# A helical minibinder against a Helicobacter pylori restriction subunit

A tyrosine projects from a helix of restriction endonuclease subunit S from Helicobacter pylori, offering a binder both an aromatic face and a hydroxyl group. Around it, the target presents a largely hydrophobic surface edged by polar loops.

The target, which may be one domain of the subunit: MHKIERLLHTLAPKGVEFRKLGEVCDFQKGKSITKKAVTFGKVPVISGGRQPAYYHNEANRSGETIAISSSGVYAGYVSYWDIPVFLADSFSVSPKQKTLMPKYLFHYLTTQQDAIHATKSTGGIPHVYSKHITKFFNPHPTPRNPTRDR

The starting binder, 67 residues long: MLKEIQKELDELFDELMKIDKKIKKNLKENPKISKRRRKILKKMRKKVVKYLKYLFFFAFDFNKKNQ

Folding the sequences together gives this model.
């Protein structure tokens, strides 16, 4: 805790400006794939569940990928993949800053898991839309630097 | 400069995630937690989550400024 407070005070003395996630992250939808179109392979297909739905021979994401499941009982489930994956009934979230490690974004999103699940649509099959997550600016009042130099 | 700050951010994120994991484990898996202890743990978790949020936006602003 003291290290965090010292870092923030030294490097961000005016505090940290919170923004909507849509301002700092890119959200990219997956691609529908029918069971018939799946050709067996080693690439996990990330859809609405907490586990890969299938294994396919093509990927539509490479590198570090944060996926959020879009529909079903586990809609809003946040997962992290450091292998090629095929996002189907899911969308990826990545920081706009190319040098910012996606791992930091994943850690933050993991703490928001309950809030993300709470965006699920009512009626029919539950669905989580990226447009409601892009609005995650601050579920609480605008934050200030949590520390103060004596 | 960038590598030293990045290393410190990695360590802080890891430390906070370890703390959050321990708090969540105690809240879910320890049936002997008193009502007072549970309330204290929930307050601690709110603070940890707040710092994770601050560090993420700080890291984003810092990288933007130093690109």
């Amino acid at each position: 805790m003291h290290k965090i407070e010292r870092l923030l005070h030294t490097l961000a003395p005016k505090g940290v400006e919170f923004r909507k996630l849509g301002e700092v992250c890119d959200f990219q939808k997956g691609k529908s794939i029918t069971k018939k179109a799946v050709t067996f392979g080693k690439v996990p297909v990330i859809s609405g569940g907490r586990q890969p739905a299938y294994y396919h021979n093509e990927a539509n994401r490479s590198g570090e990928t944060i996926a959020i499941s879009s529909s079903g009982v586990y809609a809003g489930y946040v997962s992290y993949w450091d292998i090629p994956v095929f996002l189907a009934d899911s969308f990826s979230v990545s920081p706009k800053q190319k040098t910012l490690m996606p791992k930091y974004l994943f850690h933050y999103l993991t703490t928001q898991q309950d809030a993300i699940h709470a965006t699920k649509s009512t009626g029919g099959i539950p669905h989580v839309y990226s447009k409601h997550i892009t609005k995650f600016f601050n579920p609480h009042p605008t934050p200030r630097n949590p520390t103060r130099d004596r | 400069m960038l590598k030293e700050i990045q290393k410190e951010l990695d360590e802080l994120f890891d430390e906070l995630m370890k703390i959050d994991k321990k708090i969540k484990k105690n809240l879910k898996e320890n049936p002997k937690i008193s009502k007072r202890r549970r309330k204290i743990l929930k307050k601690m978790r709110k603070k940890v989550v707040k710092y994770l949020k601050y560090l993420f936006f700080f890291a984003f602003d810092f990288n933007k400024k130093n690109q």

All structures and outcomes here are model predictions, and experiments might show something different.

Both binder helices meet the target's Tyr104, the first through Leu9, Asp10 and Phe13, the second through Phe56 and Ala59. The second helix also lays Phe57 and Phe60 against the target's Arg19 and Val24. Each mutant is made from the best design so far, the incumbent, and compared with it. Mutations are always in the binder.

1. Tyr54 to Glu leaves predicted binding about the same. The tyrosine, on the second helix, lies against the target's Leu8, Phe18, Pro143 and Pro146, whereas glutamate reaches only Leu8. The ring's wider contacts apparently contribute little on balance. The starting design remains the incumbent.

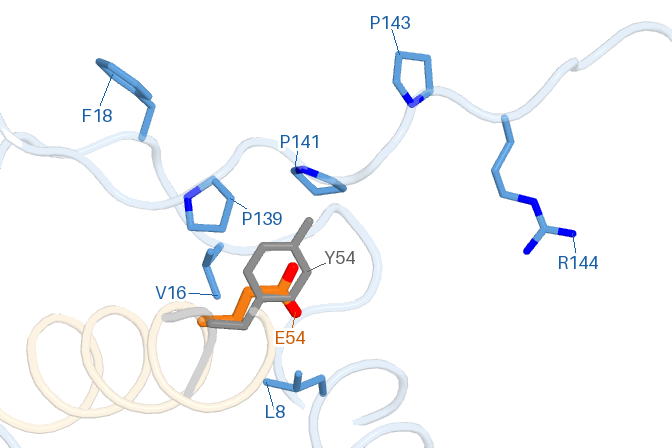
Tyr54 to Glu near target Leu8, Phe18 and Pro143, with the old side chain in gray, the new one in orange and target residues in blue. In every panel, a dashed line is a polar contact in that particular model; only those that persist from model to model count as bonds in the text.

2. Glu8 to Trp with Leu55 to Asp is expected to give a weaker binder, and both are dropped. In the incumbent, Glu8 grazes the target's Leu7, and Leu55 sits lightly against its Ile4, Leu7 and Leu8. The mutant cannot be placed reliably on the target. A carboxylate facing that oily patch is a plausible cause, though the bulky tryptophan may share the blame.

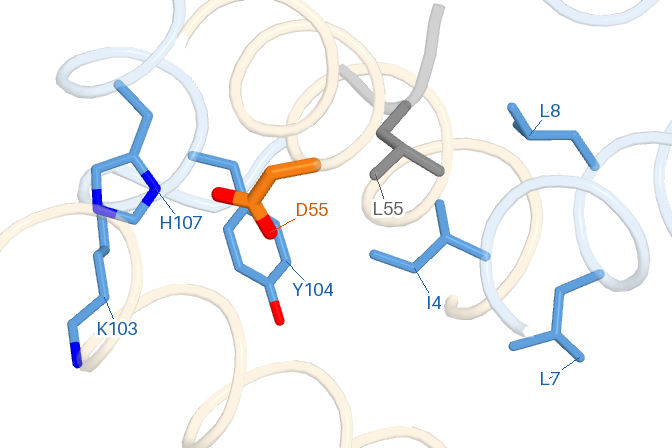
Leu55 to Asp beside target Ile4, Leu7 and Leu8.

3. Phe13 to Tyr and Tyr51 to Leu together are predicted to destabilize the complex. Phe13 rests on the target's Tyr104, while Tyr51 covers its Met1, Ile4 and Pro146 and hydrogen-bonds to its Glu5. Leucine cannot make that bond, but with no dependable model of the mutant complex, neither mutation can be singled out. The incumbent stands.

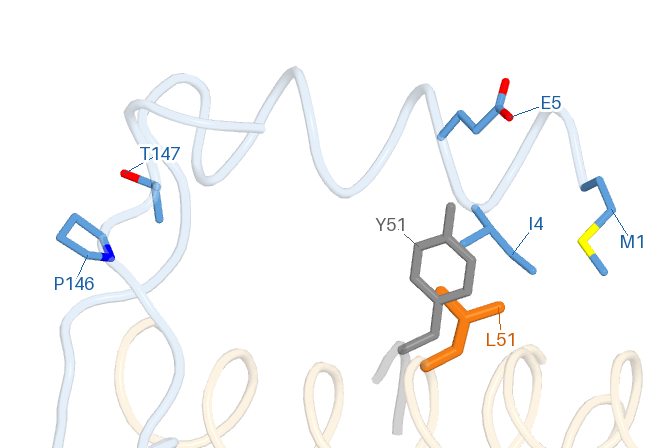
Tyr51 to Leu near target Met1, Ile4 and Glu5.

4. With Leu55 to Val, the predicted effect is neutral. The leucine only brushes the target's Ile4, Leu7 and Leu8, and the shorter valine just reaches Leu8. This position seems to tolerate a smaller side chain that remains nonpolar. Leucine stays.

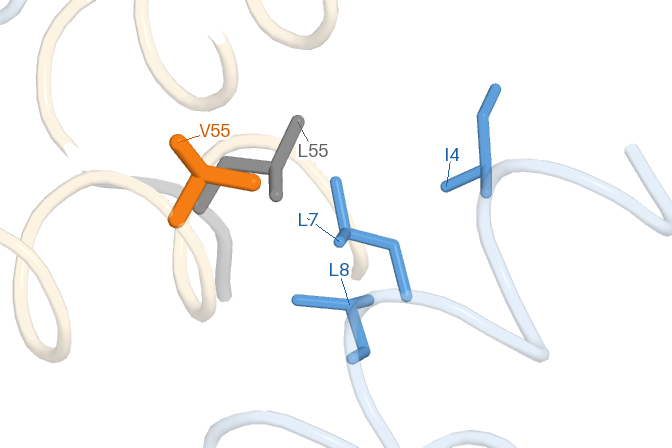
Leu55 to Val facing target Ile4, Leu7 and Leu8.

5. The mutant combining Lys53 to Ser and Phe60 to Tyr is predicted to bind better and becomes the incumbent. Serine keeps the lysine's contact with the target's Tyr108 and exchanges Phe18 for Pro139. Tyr60 stays on the target's Arg19 and Val24 but meets Thr99 in place of Lys96 and Gln97. Nearby, the binder's Phe56 gains target Leu21, and Phe57 gains target Tyr108 and Asn138. A smaller residue at 53 may let these rings settle closer, and a hydroxyl at 60 may suit the polar loop, but the two effects are not separated.

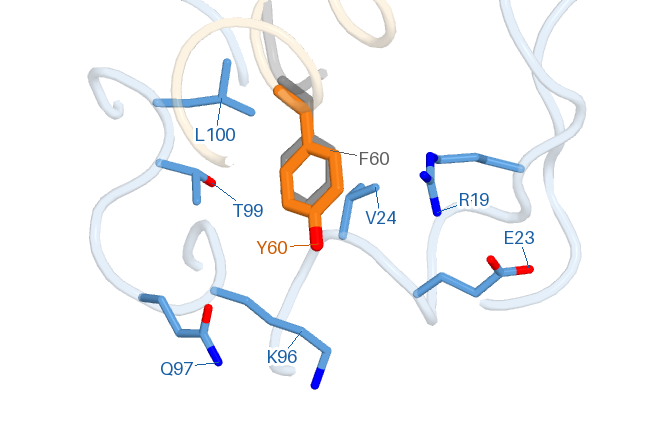
Phe60 to Tyr among target Arg19, Val24, Lys96, Gln97 and Thr99.

6. Tyr54 to Gln with Asn63 to Val is expected to make a much stronger binder, and both are carried forward. Glutamine retains the target's Leu8 and Val16 and trades Pro139 for Phe18. Valine gives up the asparagine's hydrogen bond to the backbone of target Thr99 but still lies against that residue. The whole binder shifts, bringing Gln6, Leu9 and Met17 of its first helix onto the target's Leu100, Tyr104 and Thr111, respectively. The benefit may come from this reseating more than from either side chain's own contacts.

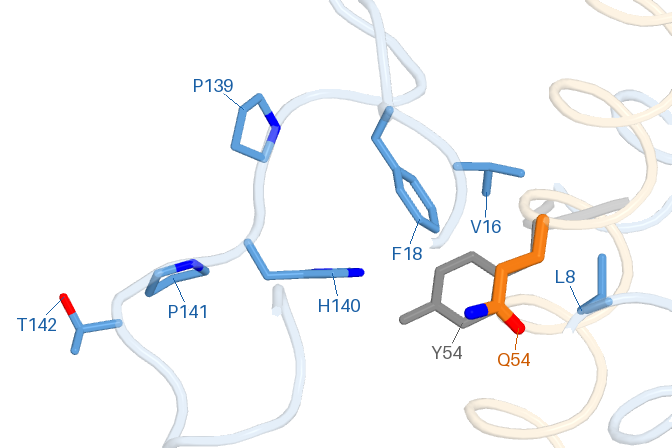
Tyr54 to Gln near target Leu8, Val16, Phe18 and Pro139.

7. For Glu15 to Ala with Lys50 to Tyr, the predicted effect is negative. Both original residues are peripheral, Glu15 skimming the target's Met1 and Lys50 its Phe18. Alanine makes no lasting contact, tyrosine finds target Pro141, and the binder's Phe57 leaves target Val16. These small changes do not clearly explain the decline, and neither mutation is kept.

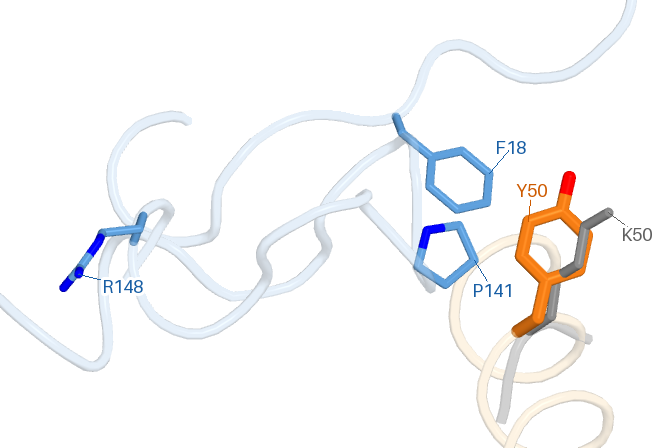
Lys50 to Tyr near target Phe18 and Pro141.

8. Phe13 to Met and Val63 to Asn are together predicted to destabilize the complex greatly, so the incumbent holds. Methionine touches the same target residues as the ring, Tyr104 and His107, while the restored asparagine lies on target Leu100 instead of Thr99. The binder's Gln6 and Met17 lose the contacts gained in mutant 6, and its Arg45 loses a hydrogen bond to the backbone of target Thr111. This is consistent with Val63 supporting the shifted arrangement, although a flexible methionine may also be a poor substitute for a flat ring.

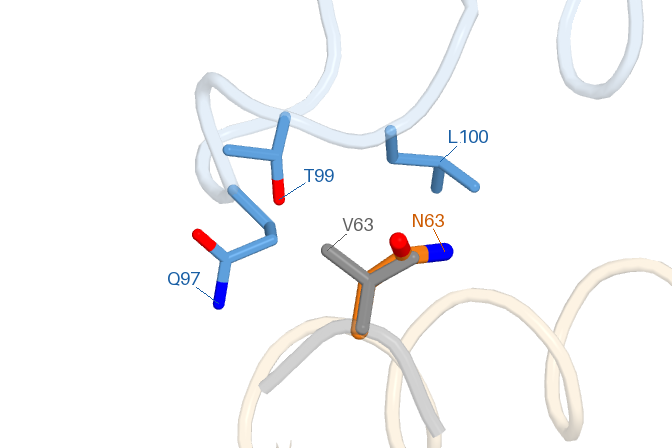
Val63 to Asn beside target Gln97, Thr99 and Leu100.

9. A mutant carrying Tyr60 to Phe and Lys64 to Leu is predicted to bind far worse and is set aside. The ring still meets the target's Val24, Lys96 and Gln97, with Leu100 replacing Met101, but leucine scarcely reaches the Gln97 on which lysine rested. Both mutations strip polar groups from beside a polar target loop. That may be the cost, since the contacts change too little to account for it.

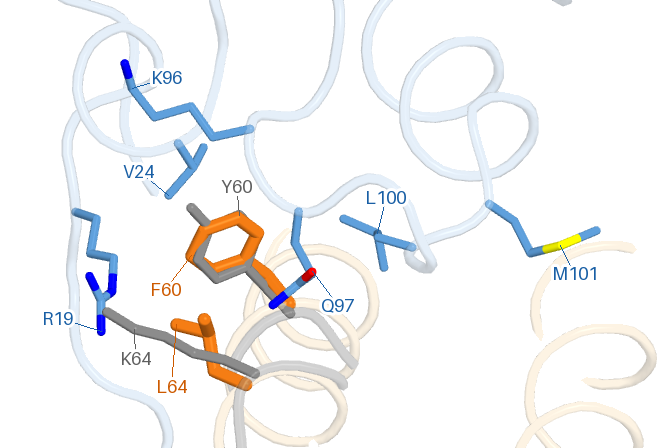
Tyr60 to Phe and Lys64 to Leu near target Val24, Lys96 and Gln97.

10. Asp61 to Asn has a strongly negative predicted effect. The aspartate, late in the second helix, forms a salt bridge with the target's Arg19. Asparagine is similar in size but uncharged, and it hydrogen-bonds to the backbone of target Glu17 instead. The binder's Gln6 and Met17 also slip off target Leu100 and Thr111. In this incumbent the ion pair appears to help hold the binder in position, and aspartate is retained.

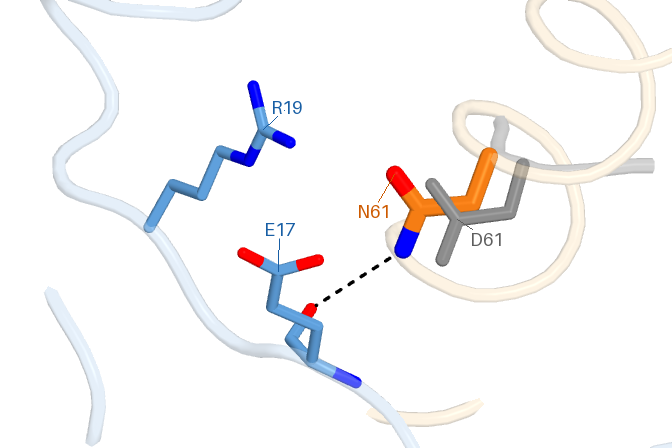
Asp61 to Asn beside target Glu17 and Arg19.

11. Gln67 to Leu is expected to yield a weaker binder. This terminal residue lies beyond the second helix and makes only a glancing contact with the target's Gln97, which leucine swaps for an equally faint one with Thr99. An exposed end near a polar loop probably suits an amide better than a hydrocarbon, though the local contacts say little. Glutamine stays.

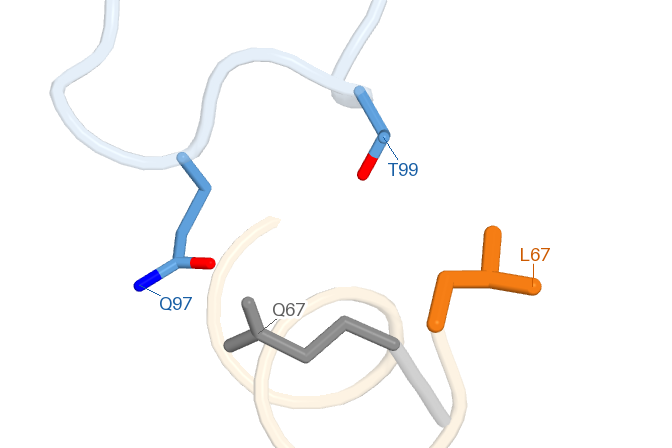
Gln67 to Leu near target Gln97 and Thr99.

12. Phe13 to Asp with Tyr60 to Gln is predicted to bind much worse, and no trustworthy arrangement of the complex emerges. In the incumbent, Phe13 covers the target's Tyr104 and His107, and Tyr60 spans its Val24, Lys96, Gln97 and Met101. Replacing a ring on each helix with a smaller polar group probably removes too much packing at once. The pair is discarded.

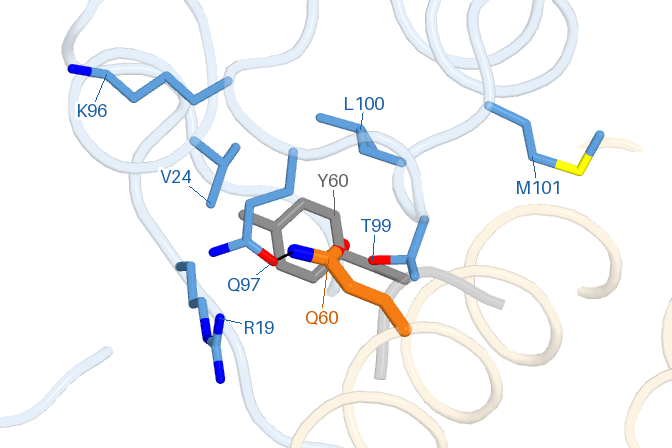
Tyr60 to Gln among target Val24, Lys96, Gln97 and Met101.

13. The predicted effect of Met17 to Tyr with Phe57 to Val is large and negative. Phe57 fills a hollow formed by the target's Val16, Phe18, Arg19, Val24 and Phe137, of which valine reaches only Arg19 and Phe137. Tyr17 keeps the methionine's contact with target His107 but loses Thr111. The underfilled hollow is the likelier cause, although it is not tested alone. The incumbent is unchanged.

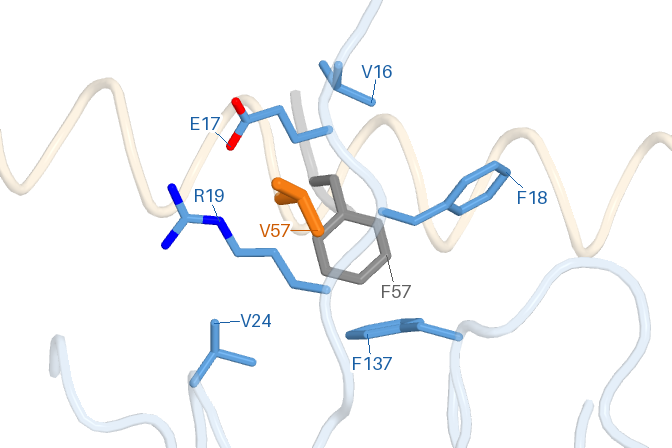
Phe57 to Val among target Val16, Phe18, Arg19, Val24 and Phe137.

14. Arg45 to Lys and Phe57 to Gln are predicted to destabilize the complex severely, and neither is adopted. Lysine touches the target's Thr111 without the arginine's hydrogen bond to its backbone. Glutamine retains target Val16, Arg19 and Phe137 and bonds to the Arg19 backbone, but loses Phe18 and Val24. Valine lost these same residues, suggesting that the hollow needs a broad nonpolar ring for which a hydrogen bond is little compensation.

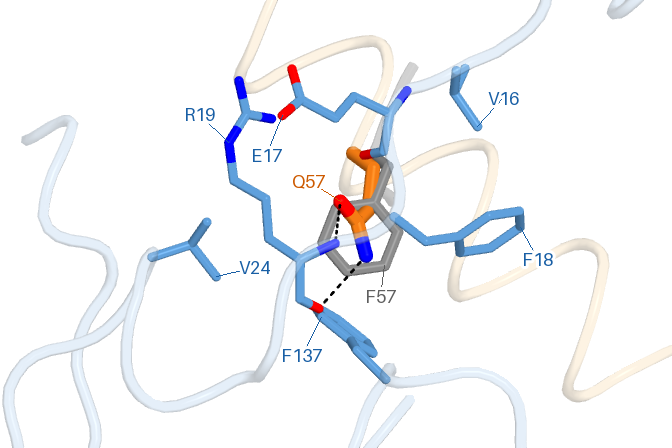
Phe57 to Gln among target Val16, Phe18, Arg19, Val24 and Phe137.

15. Leu52 to Val is predicted to stabilize the complex, and this mutant takes over as incumbent. The leucine hardly meets the target's Thr111, yet the smaller valine sits against both Thr111 and Tyr108. On the first helix, the binder's Met17 gains target Thr110, while Gln6 moves from target Leu100 to Met101 and forms a backbone hydrogen bond with Tyr104. The compact side chain apparently allows a closer fit along this target helix.

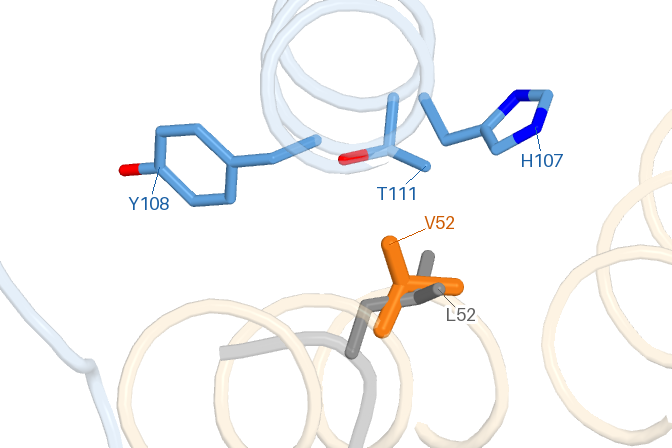
Leu52 to Val beside target His107, Tyr108 and Thr111.

16. Phe13 to Asn with Tyr60 to Asp is expected to give a far weaker binder. Asparagine keeps the target's Tyr104 but loses His107. Aspartate forms a salt bridge with target Arg19 and touches Val24 and Met101, but abandons Lys96, Gln97 and Leu100. The binder's Gln6 also loses its new contacts. An added ion pair does not seem to repay the loss of both rings, so they stay.

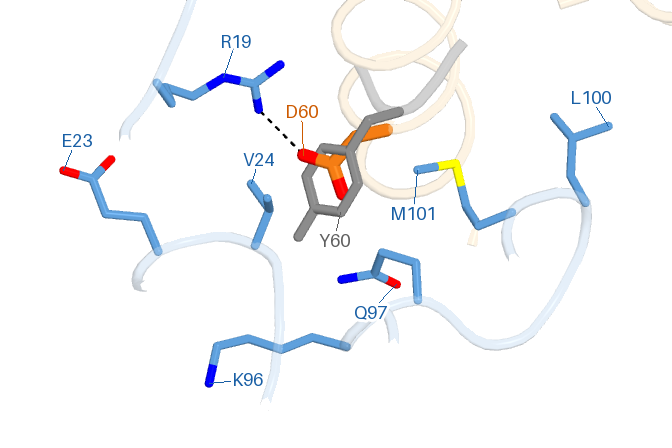
Tyr60 to Asp near target Arg19, Val24, Lys96 and Met101.

17. With Ala59 to Asp and Asp61 to Leu, the binder is predicted to bind much worse. Ala59 tucks against the target's Tyr104, and aspartate pushes a charge against both that ring and Leu100. Leu61 removes a like charge from beside target Glu17, but forfeits the Arg19 salt bridge and only grazes Val16 and Glu17. Either the poorly solvated carboxylate or the missing ion pair could be responsible. Both mutations are dropped.

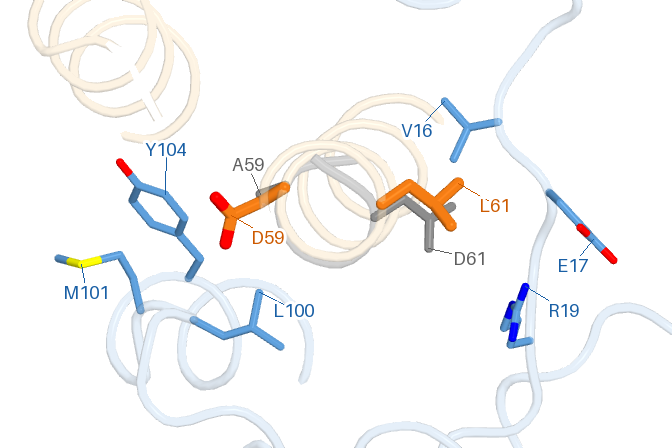
Ala59 to Asp and Asp61 to Leu near target Glu17, Arg19, Leu100 and Tyr104.

18. Lys50 to Ser is expected to bind about as well as the incumbent, which is retained. Lysine brushes the target's His140, and serine lies just as loosely by Pro139 and His140. Neither length nor positive charge seems to be needed at this edge.

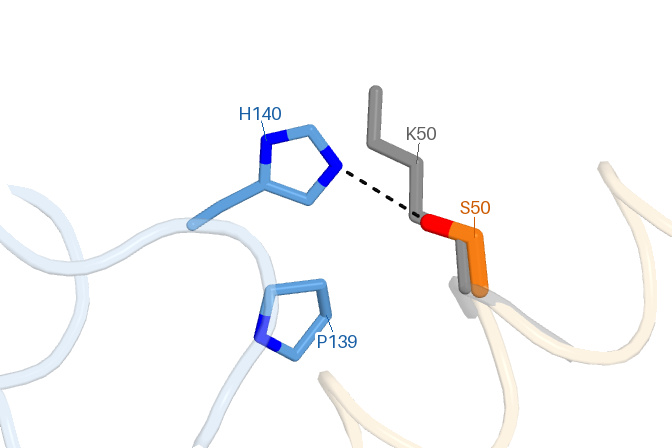
Lys50 to Ser near target Pro139 and His140.

19. Asp20 to Phe with Asp61 to Asn has no clear predicted effect, and the incumbent stays. Asp20, on the first helix, barely reaches the target's Thr111, whereas phenylalanine lies across Thr110 and Thr111. Asn61 loses the salt bridge with target Arg19 and only skims Glu17. Because that mutation alone was so costly in mutant 10, the new ring may be compensating. Alternatively, the bridge may matter less now that Val52 is present.

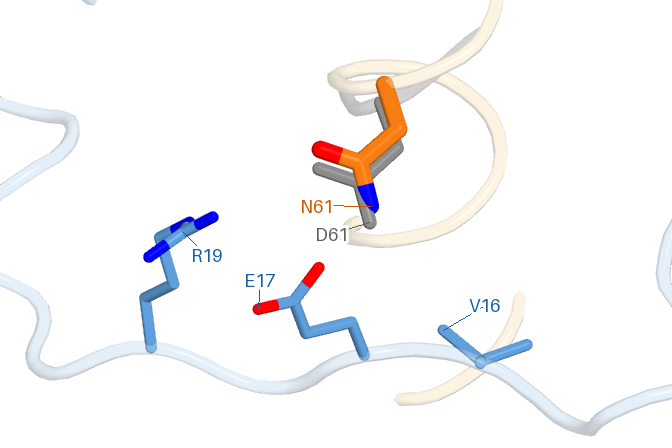
Asp61 to Asn beside target Val16, Glu17 and Arg19.

The best design overall is mutant 15, which carries Leu52 to Val, Lys53 to Ser, Tyr54 to Gln, Phe60 to Tyr and Asn63 to Val. It is predicted to bind far better than the starting design, and its interface is modelled with confidence.

Its sequence: MLKEIQKELDELFDELMKIDKKIKKNLKENPKISKRRRKILKKMRKKVVKYVSQLFFFAYDFVKKNQ

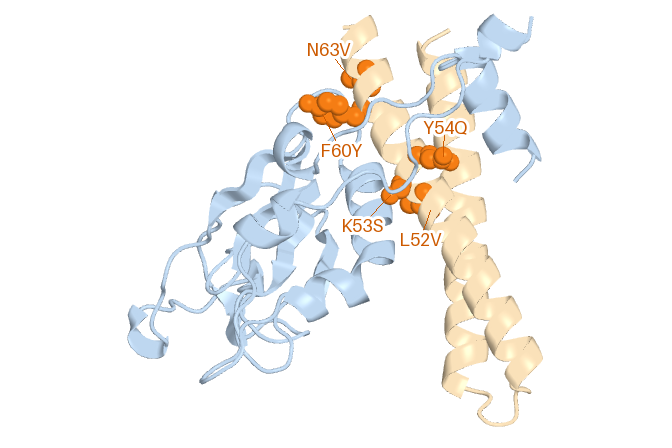
The whole final complex, with the target in pale blue, the binder in pale orange and side chains that differ from the start as orange spheres.

The predictions favor a binder that surrounds the target's Tyr104 from both helices, using Leu9, Phe13, Phe56 and a small Ala59, with hydrogen bonds from Gln6 and Asp10. They favor aromatic rings at binder position 13 against target His107, at 57 between target Val24 and Phe137, and at 60 beside the target's Lys96 and Gln97, although these were only changed in pairs. Binder Tyr51, Leu55 and Phe58 cover the target's first helix, with the tyrosine bonding to its Glu5.

Compact side chains are favored toward the target's Tyr108, most clearly binder Val52 and possibly Ser53, while Gln54 and Val63 are supported as a pair. At the rim, the predictions prefer binder Asp61 opposite target Arg19 and polar residues at 64 and 67 near target Gln97. They argue against shrinking the rings, placing carboxylates at 55 or 59 against nonpolar surface, and giving up the salt bridge with nothing in return.